# Mutating a minibinder against a bacterial NADPH-dependent FMN reductase-like domain

Target sequence: MRTIVIKECEKIITNSNVYTFDLTQTVVNNCTGCWSCWWKTPGRCIQKDLDEFYHQYITADKAIYFSKVTKGFVSGNLKTLFDRMLPLYLPYTTYKTGESMHVPRYEKYPDIEFYYDGEFKTAVGRQIFVDYINRVFYQFYSKNITVKPIEEFYADRGDNA

Starting binder, 63 residues: RRRLEELTIILRYDPRTDIYFLIVEFYVEDEDDEDYIVLMLPGTKEDIKLALKSVLEFIENYI

Predicted complex (target, then binder):
Amino acid sequence: MRTIVIKECEKIITNSNVYTFDLTQTVVNNCTGCWSCWWKTPGRCIQKDLDEFYHQYITADKAIYFSKVTKGFVSGNLKTLFDRMLPLYLPYTTYKTGESMHVPRYEKYPDIEFYYDGEFKTAVGRQIFVDYINRVFYQFYSKNITVKPIEEFYADRGDNA
Amino acid sequence: RRRLEELTIILRYDPRTDIYFLIVEFYVEDEDDEDYIVLMLPGTKEDIKLALKSVLEFIENYI
């Protein structure tokens, strides 16, 4: 079982053996909407800046996210990363599930553990955020998705500082 | 095995904008259910050429 980490939290420290995409040290470039990842360089973005990330993601069994909550939503940097996942899917849409989803390019996508760090003004606002994250990874074809406050990660791991 | 029931390809051109509009529809029967797959692409002549090449590859690999 191979696990990767995508982190936006400075306190989270990962082993050098674990591929970690550190959003605190990289600003993800916008998707330009050019469609090259579908038509010119299938499976890769023409910007080439995420080639290693794409490879690590599609070969992983699990991806663990540590996300900052920004005014009740994911950060702009993390949202941009979601937009940049386009090369991992095909331009064709299927309706087999009863809703419009892109045809997957690969046979398997990682399971998701998503930890959010931040406060919500209301329980409804938190549930909307949780529902959004679940929908994102459902449409990314992850079979198992868990979304939890980051405090549950710290509690399970003890003194993981 | 999946069976392709129908493939529809529609290509239209608007000379006022010099934009082509490609619609490709696959009606596929799987052993237990049906699948409807769509590609919709507005683009230049060059975009359409690349998309049609992709359609041939899609038929080969996903149908």

The site on this NADPH-dependent FMN reductase-like domain-containing protein combines helical W38 and W39 with loop residues L90 to K96 and V103 to R105. The binder's third strand pairs backbones with the loop, Y36 with target Y95 and V38 with target T93, while binder L39 packs against target W39, P91 and Y92. The binder's helix lies over target W39, Y92 and L90, and its D30 forms a salt bridge with target K96.

Every structure and binding effect described here is a computational prediction, not a measurement. Each variant is compared with its parent, the best design so far.

## D30->E + E34->Y + D35->E + L41->V

This variant does essentially nothing to predicted binding. The longer acids do the same jobs: binder E30 still pairs with target K96, and E35 still hydrogen-bonds to target T94. Binder V41 stays on target W39, and position 34 gives up only a glancing contact. The starting design remains the parent.

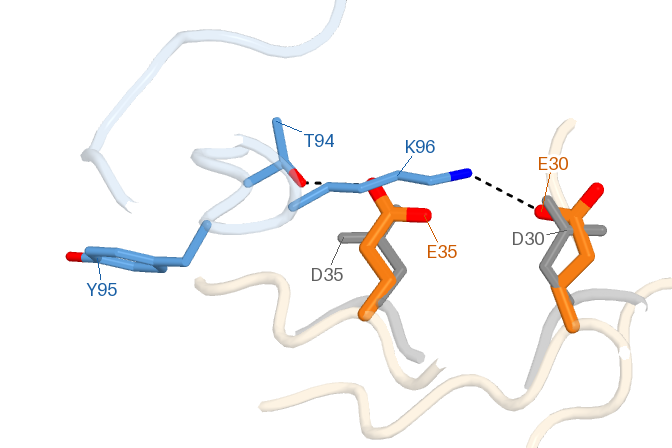
D35->E and D30->E beside target T94, Y95 and K96, with old side chains gray, new ones orange and target residues blue. Throughout, dashed lines are the polar contacts of just the one model drawn; only those that persist from model to model count as bonds in the text.

## D35->W + L39->I + L41->A + S54->M

The modelled association is strongly disfavored relative to the parent, and no reliable pose emerges. The mutations remove the side chains that hydrogen-bond to target T94 and Y92 and reshape the strand's cover over target W39. Any of these could be responsible.

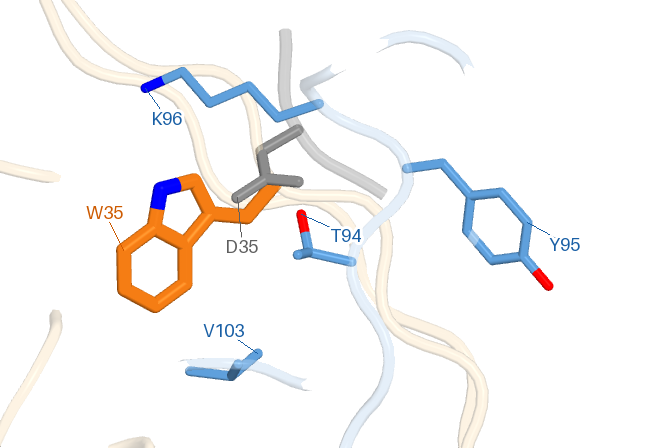
D35->W laid onto the parent's pose, near target T94, Y95, K96 and V103.

## L50->W + A51->L

Once these mutations are in the helix, predicted affinity is lower. Both larger residues touch target W39, and binder W50 also reaches target K40. However, binder L39 and S54 lose target W39, and the S54 backbone lets go of target Y92. The added bulk probably props the helix away from the site.

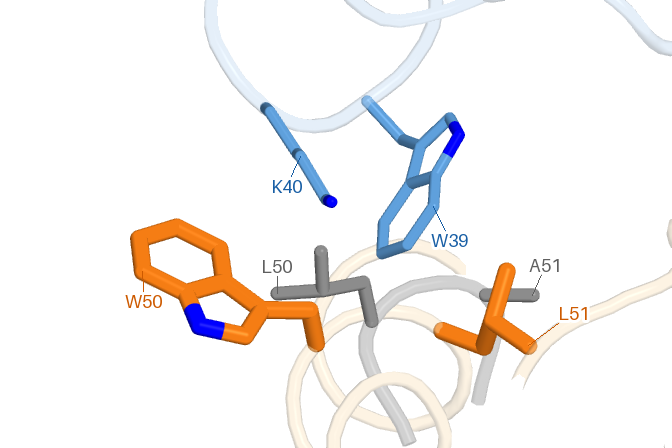
L50->W and A51->L beside target W39 and K40.

## L41->M + P42->S

It would seem from the model that this strand pair leaves affinity higher, and the variant becomes the parent. The contacts do not explain it: binder L41 packs on target W39, whereas neither M41 nor S42 touches the target steadily. Replacing proline may relax the strand, but that is conjecture.

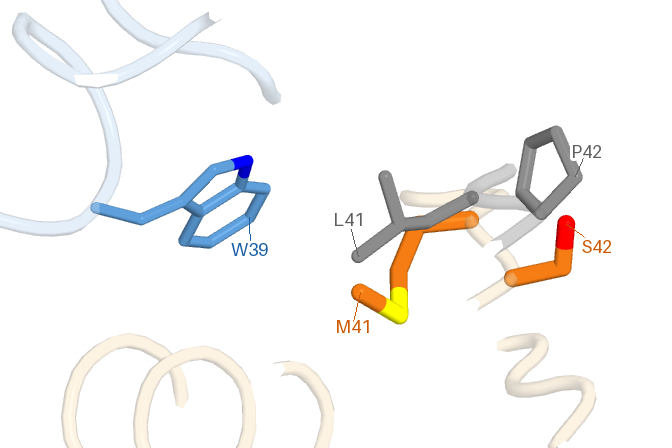
L41->M and P42->S with target W39.

## L39->Q + A51->E

As far as predicted binding goes, this pair is severely detrimental, leaving the pose undetermined. In the parent, binder L39 and A51 both lie against the indole of target W39. Burying an amide and a carboxylate there would strip them of water, probably with little compensation.

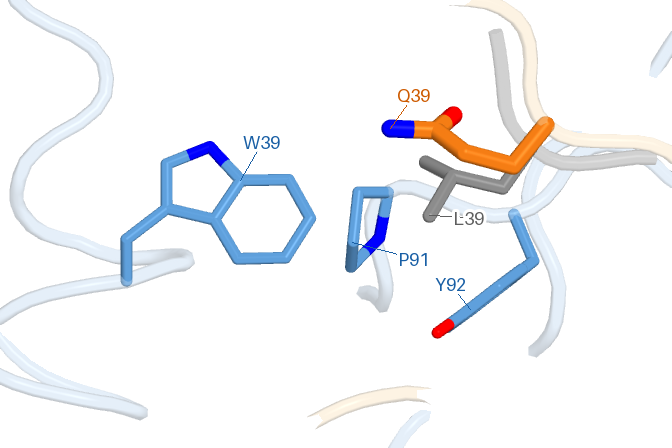
L39->Q among target W39, P91 and Y92.

## D35->N + L39->W + A51->H + Y62->F

Carrying these mutations, the binder is predicted to bind far worse than the parent and cannot be placed with confidence. Rings replace compact side chains against target W39, so crowding is plausible. The binder also loses a charge near target K96 and the hydroxyl at position 62, which may contribute.

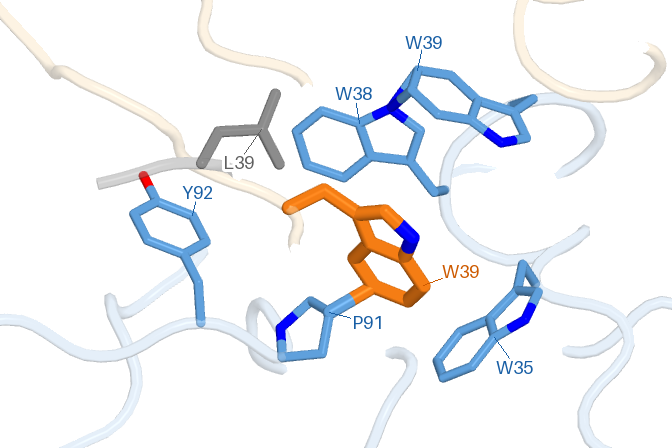
L39->W near target W35, W38, W39, P91 and Y92.

## D33->W + Y36->I + V38->T + L39->W

This variant sharply reduces computed binding, again without a credible pose. Binder D33 only brushes target K96, but the other mutations fall in the paired strand. Backbone pairing could in principle survive them, so the likelier costs are removing the binder's Y36 ring from target Y95 and squeezing tryptophan into leucine's place.

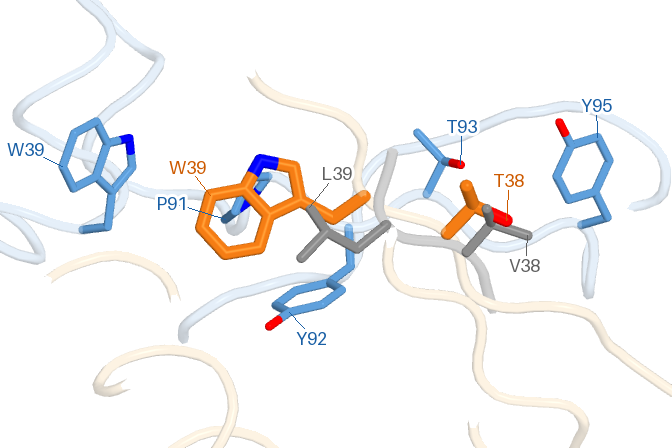
L39->W and V38->T with target W39, P91, Y92, T93 and Y95.

## E5->R + I10->T + D33->G + S54->D

For this binder, the predicted association is favored over the parent, which it replaces. Binder D54 keeps serine's packing on target W39 and its hydrogen bonding to target Y92, and a carboxylate may be the better acceptor for that phenol. Binder D35 gains a bond to the target K96 backbone, perhaps because G33 loosens the nearby loop, while F58 loses target V103. Binder positions 5 and 10 make no steady contact, and no single mutation can take the credit.

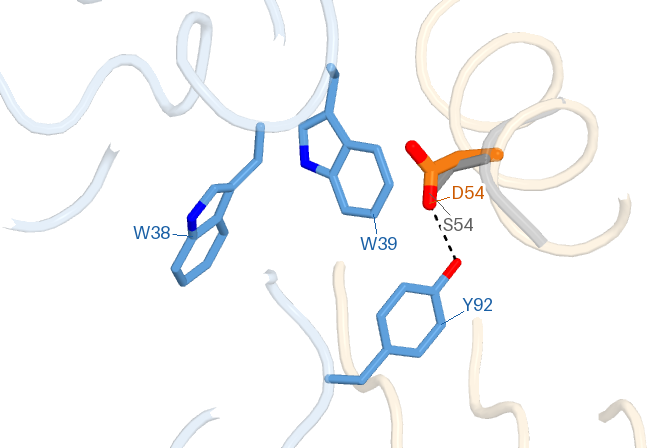
S54->D beside target W38, W39 and Y92.

## E34->Y + M40->D + L50->V + E57->D

With these mutations in place, affinity is expected to be higher, and they are carried forward. In the parent, binder L50 rests on target K40; the shorter V50 packs on target W39 instead, plausibly a better hydrophobic partner. Binder Y34 grazes target K96, D40 and D57 make no steady contact, and D35 loses its new bond to the target backbone. Valine is the most visible explanation, though it is not tested alone.

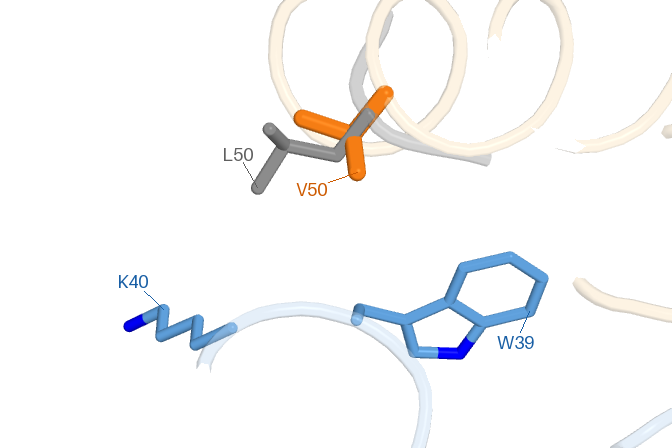
L50->V beside target W39 and K40.

## D30->S + Y34->R + D35->A + V38->L

These mutations appear to leave predicted affinity much lower. The backbone pairing survives, but the salt bridge to target K96 and binder D35's hydrogen bond to target T94 are gone. Binder L38 no longer packs on target Y95, and I37 slips off target T94. Trading the acids near a target lysine for neutral residues, with an arginine added nearby, probably costs electrostatic attraction too.

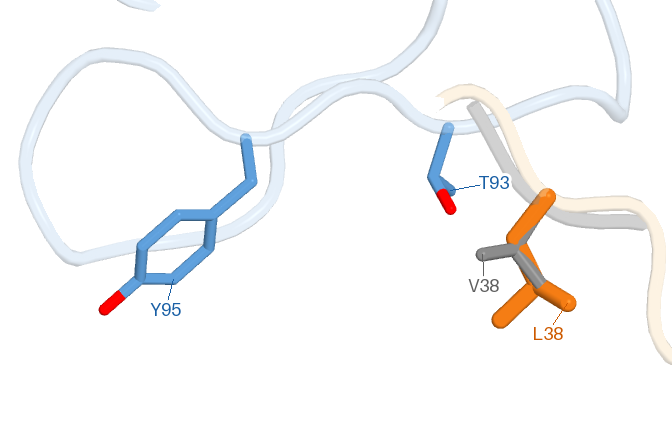
V38->L with target T93 and Y95.

## Y34->L + A51->V + D54->Y + F58->Y

For modelled binding, this combination is detrimental. Binder V51 and Y58 keep their predecessors' partners, and L34 loses only a marginal contact. Binder Y54 packs on target W39 and P42 but abandons hydrogen bonding to target Y92. The binder's V55 backbone also releases that tyrosine, and Y62 leaves target L90, suggesting that the larger residues shift the helix.

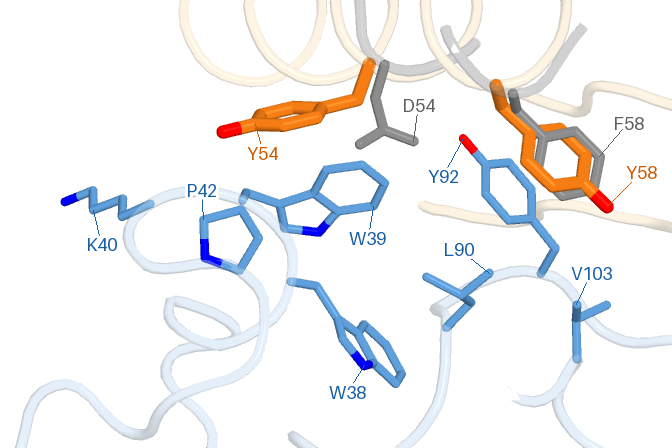
D54->Y and F58->Y among target W38, W39, K40, P42, L90, Y92 and V103.

## L39->W + V55->W

This binder is predicted to bind far worse than the parent, with no trustworthy pose. Binder L39 and V55 both pack on target Y92, one from the strand and one from the helix. Indoles in their place probably fill the space the tyrosine needs.

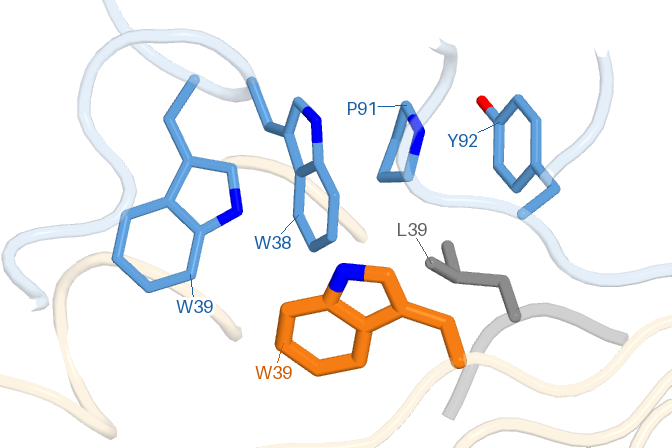
L39->W near target W38, W39, P91 and Y92.

## V38->I + V50->E + D54->E + D57->Y

The computed effect of this variant is a large reduction in binding. Binder I38 keeps the backbone pairing but loses the other bond to target T93 and the packing on target Y95. Binder E50 hardly reaches target W39, and Y57 adds no steady contact. E54 retains its backbone bond to target Y92 but not the side-chain one, so length seems to matter here even when charge is conserved.

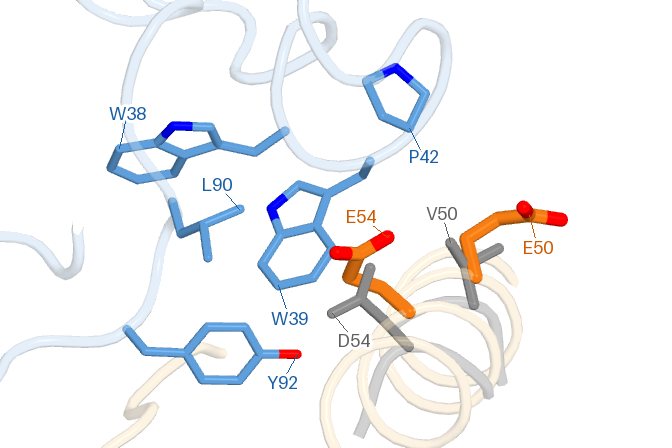
D54->E and V50->E with target W38, W39, P42, L90 and Y92.

## R1->Q + D14->N

The predicted association is on par with the parent, which is retained. Neither binder position, at the N terminus or in the first strand, contacts the target steadily before or after. Neutralizing these opposite charges also leaves the net charge unchanged.

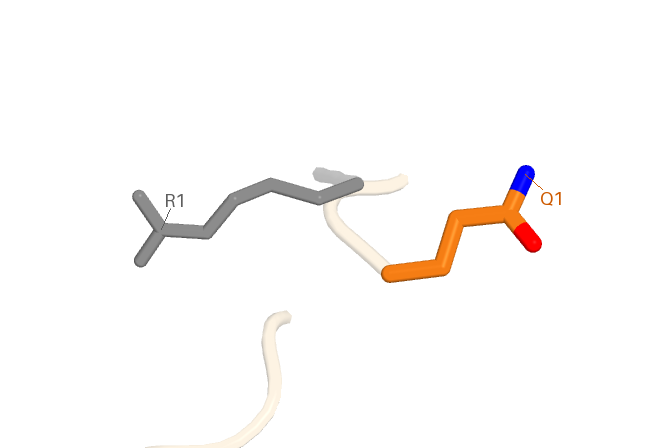
R1->Q, with no target residue close enough to be drawn.

## D35->E + S42->P + K49->I + V50->L

Once these mutations are in, modelled affinity is lower, although contacts are gained. Binder P42 touches target W35, L50 spans target W39 and K40, and M41 now meets target W39. E35 behaves like aspartate, and I49 has no steady partner. The contacts offer no clear cause, but the mutations at binder positions 42 and 50 each undo part of an earlier improvement.

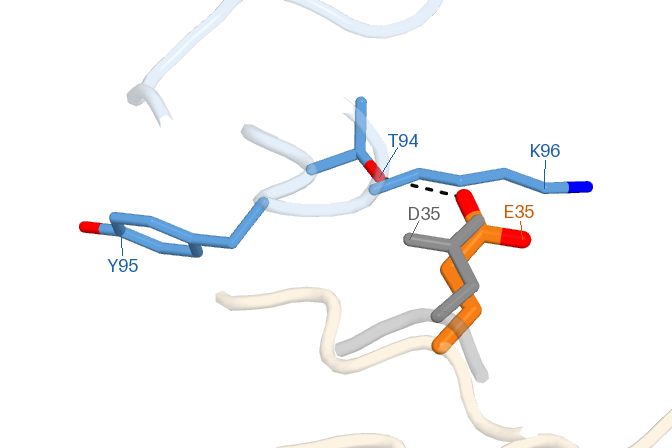
D35->E beside target T94, Y95 and K96.

## Y36->L + V38->Q + L39->Y + F58->Y

The model suggests that this set leaves affinity far lower, and it finds no dependable pose. Both binder side chains that pack on target Y95 change, while a phenol replaces the leucine lodged against target W39, P91 and Y92. F58->Y preserves its packing in an earlier variant, which makes the strand mutations the stronger suspects.

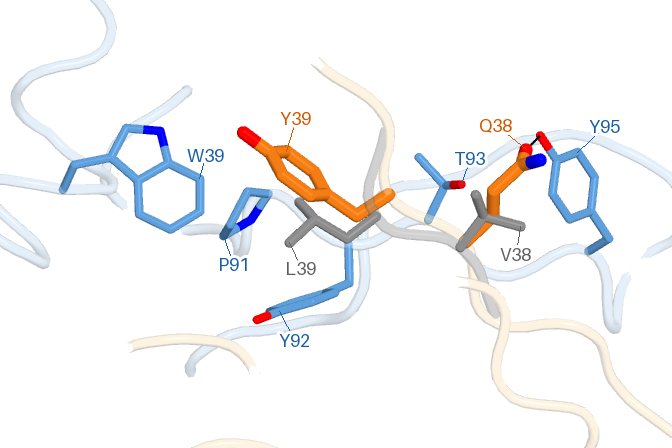
V38->Q and L39->Y with target W39, P91, Y92, T93 and Y95.

## A51->Y + F58->D

In terms of predicted binding, this pair is detrimental. Binder Y51 stays on target W39, and M41 gains packing nearby. Binder D58 hydrogen-bonds to target Y92, but it gives up phenylalanine's contact with target L90, and binder D54 and V55 lose their bonds to the tyrosine. The new bond apparently displaces a better arrangement, though bulk at position 51 could also move the helix.

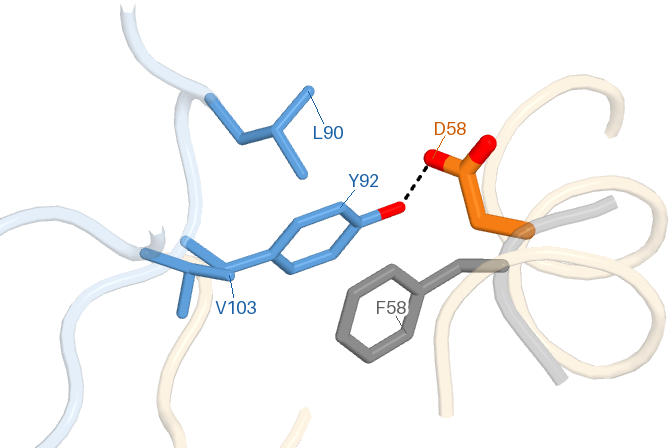
F58->D beside target L90, Y92 and V103.

## D30->L + Y34->F + L39->N + F58->H

Carrying these mutations, the binder is expected to bind far worse than the parent. Binder L30 touches target K96 but cannot form a salt bridge, and F34 makes no steady contact. Binder N39 loses target P91, H58 and Y62 both lose target L90, and V55 no longer packs on target Y92. Polar residues seem to cover this hydrophobic patch poorly, and binder V38 sheds a bond to target T93 as well.

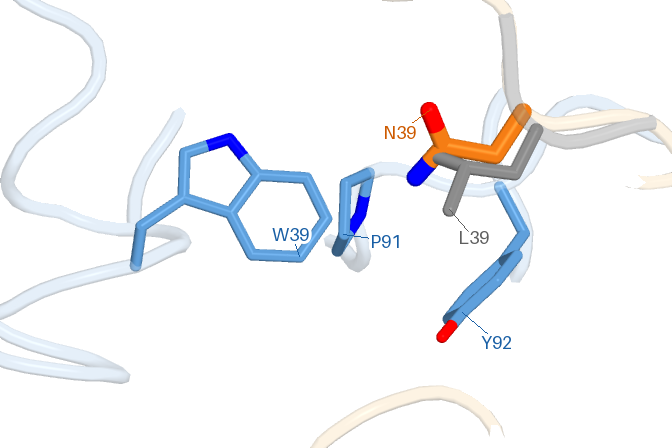
L39->N among target W39, P91 and Y92.

## The final design

The best design is the one completed by E34->Y + M40->D + L50->V + E57->D. It also carries L41->M + P42->S and E5->R + I10->T + D33->G + S54->D. It is predicted to bind far better than the start, with a confidently modelled interface.

Final sequence: RRRLRELTITLRYDPRTDIYFLIVEFYVEDEDGYDYIVLDMSGTKEDIKVALKDVLDFIENYI

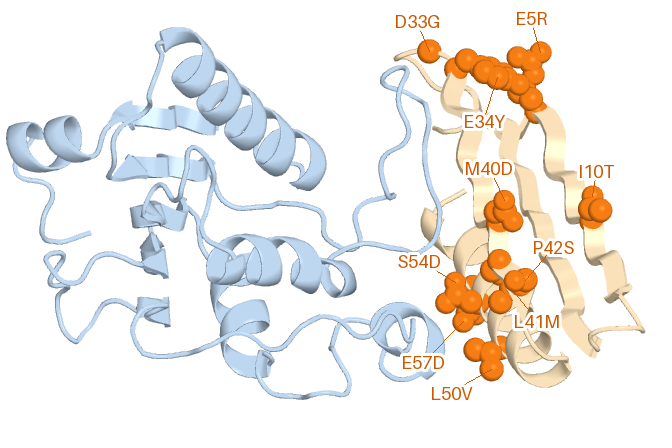
The whole final complex, with the target pale blue, the binder pale orange and side chains that differ from the start as orange spheres.

## What this target wants

The predictions favor a binder strand paired with target T93 to Y95, with Y36 and V38 covering target Y95, and leucine at binder position 39 against target W39, P91 and Y92. Every variant that replaces this leucine or V38 fares far worse, although always alongside other mutations.

On the binder's helix, they favor compact V50 and A51 against target W39, and a short polar residue at 54, aspartate in the best design, bonded to target Y92. Binder F26, V55 and F58 enclose that tyrosine, while F58 and Y62 cover target L90. Toward target T94 and K96, they favor acids at binder positions 30 and 35, with some latitude in length.

The changes to avoid are bulk at binder positions 39, 50, 51, 54 and 55, polar replacements for the hydrophobic residues at 39, 50 and 58, and loss of the acids near target K96. In these models, extra contacts do not make up for disturbing the close fit around target W39 and Y92.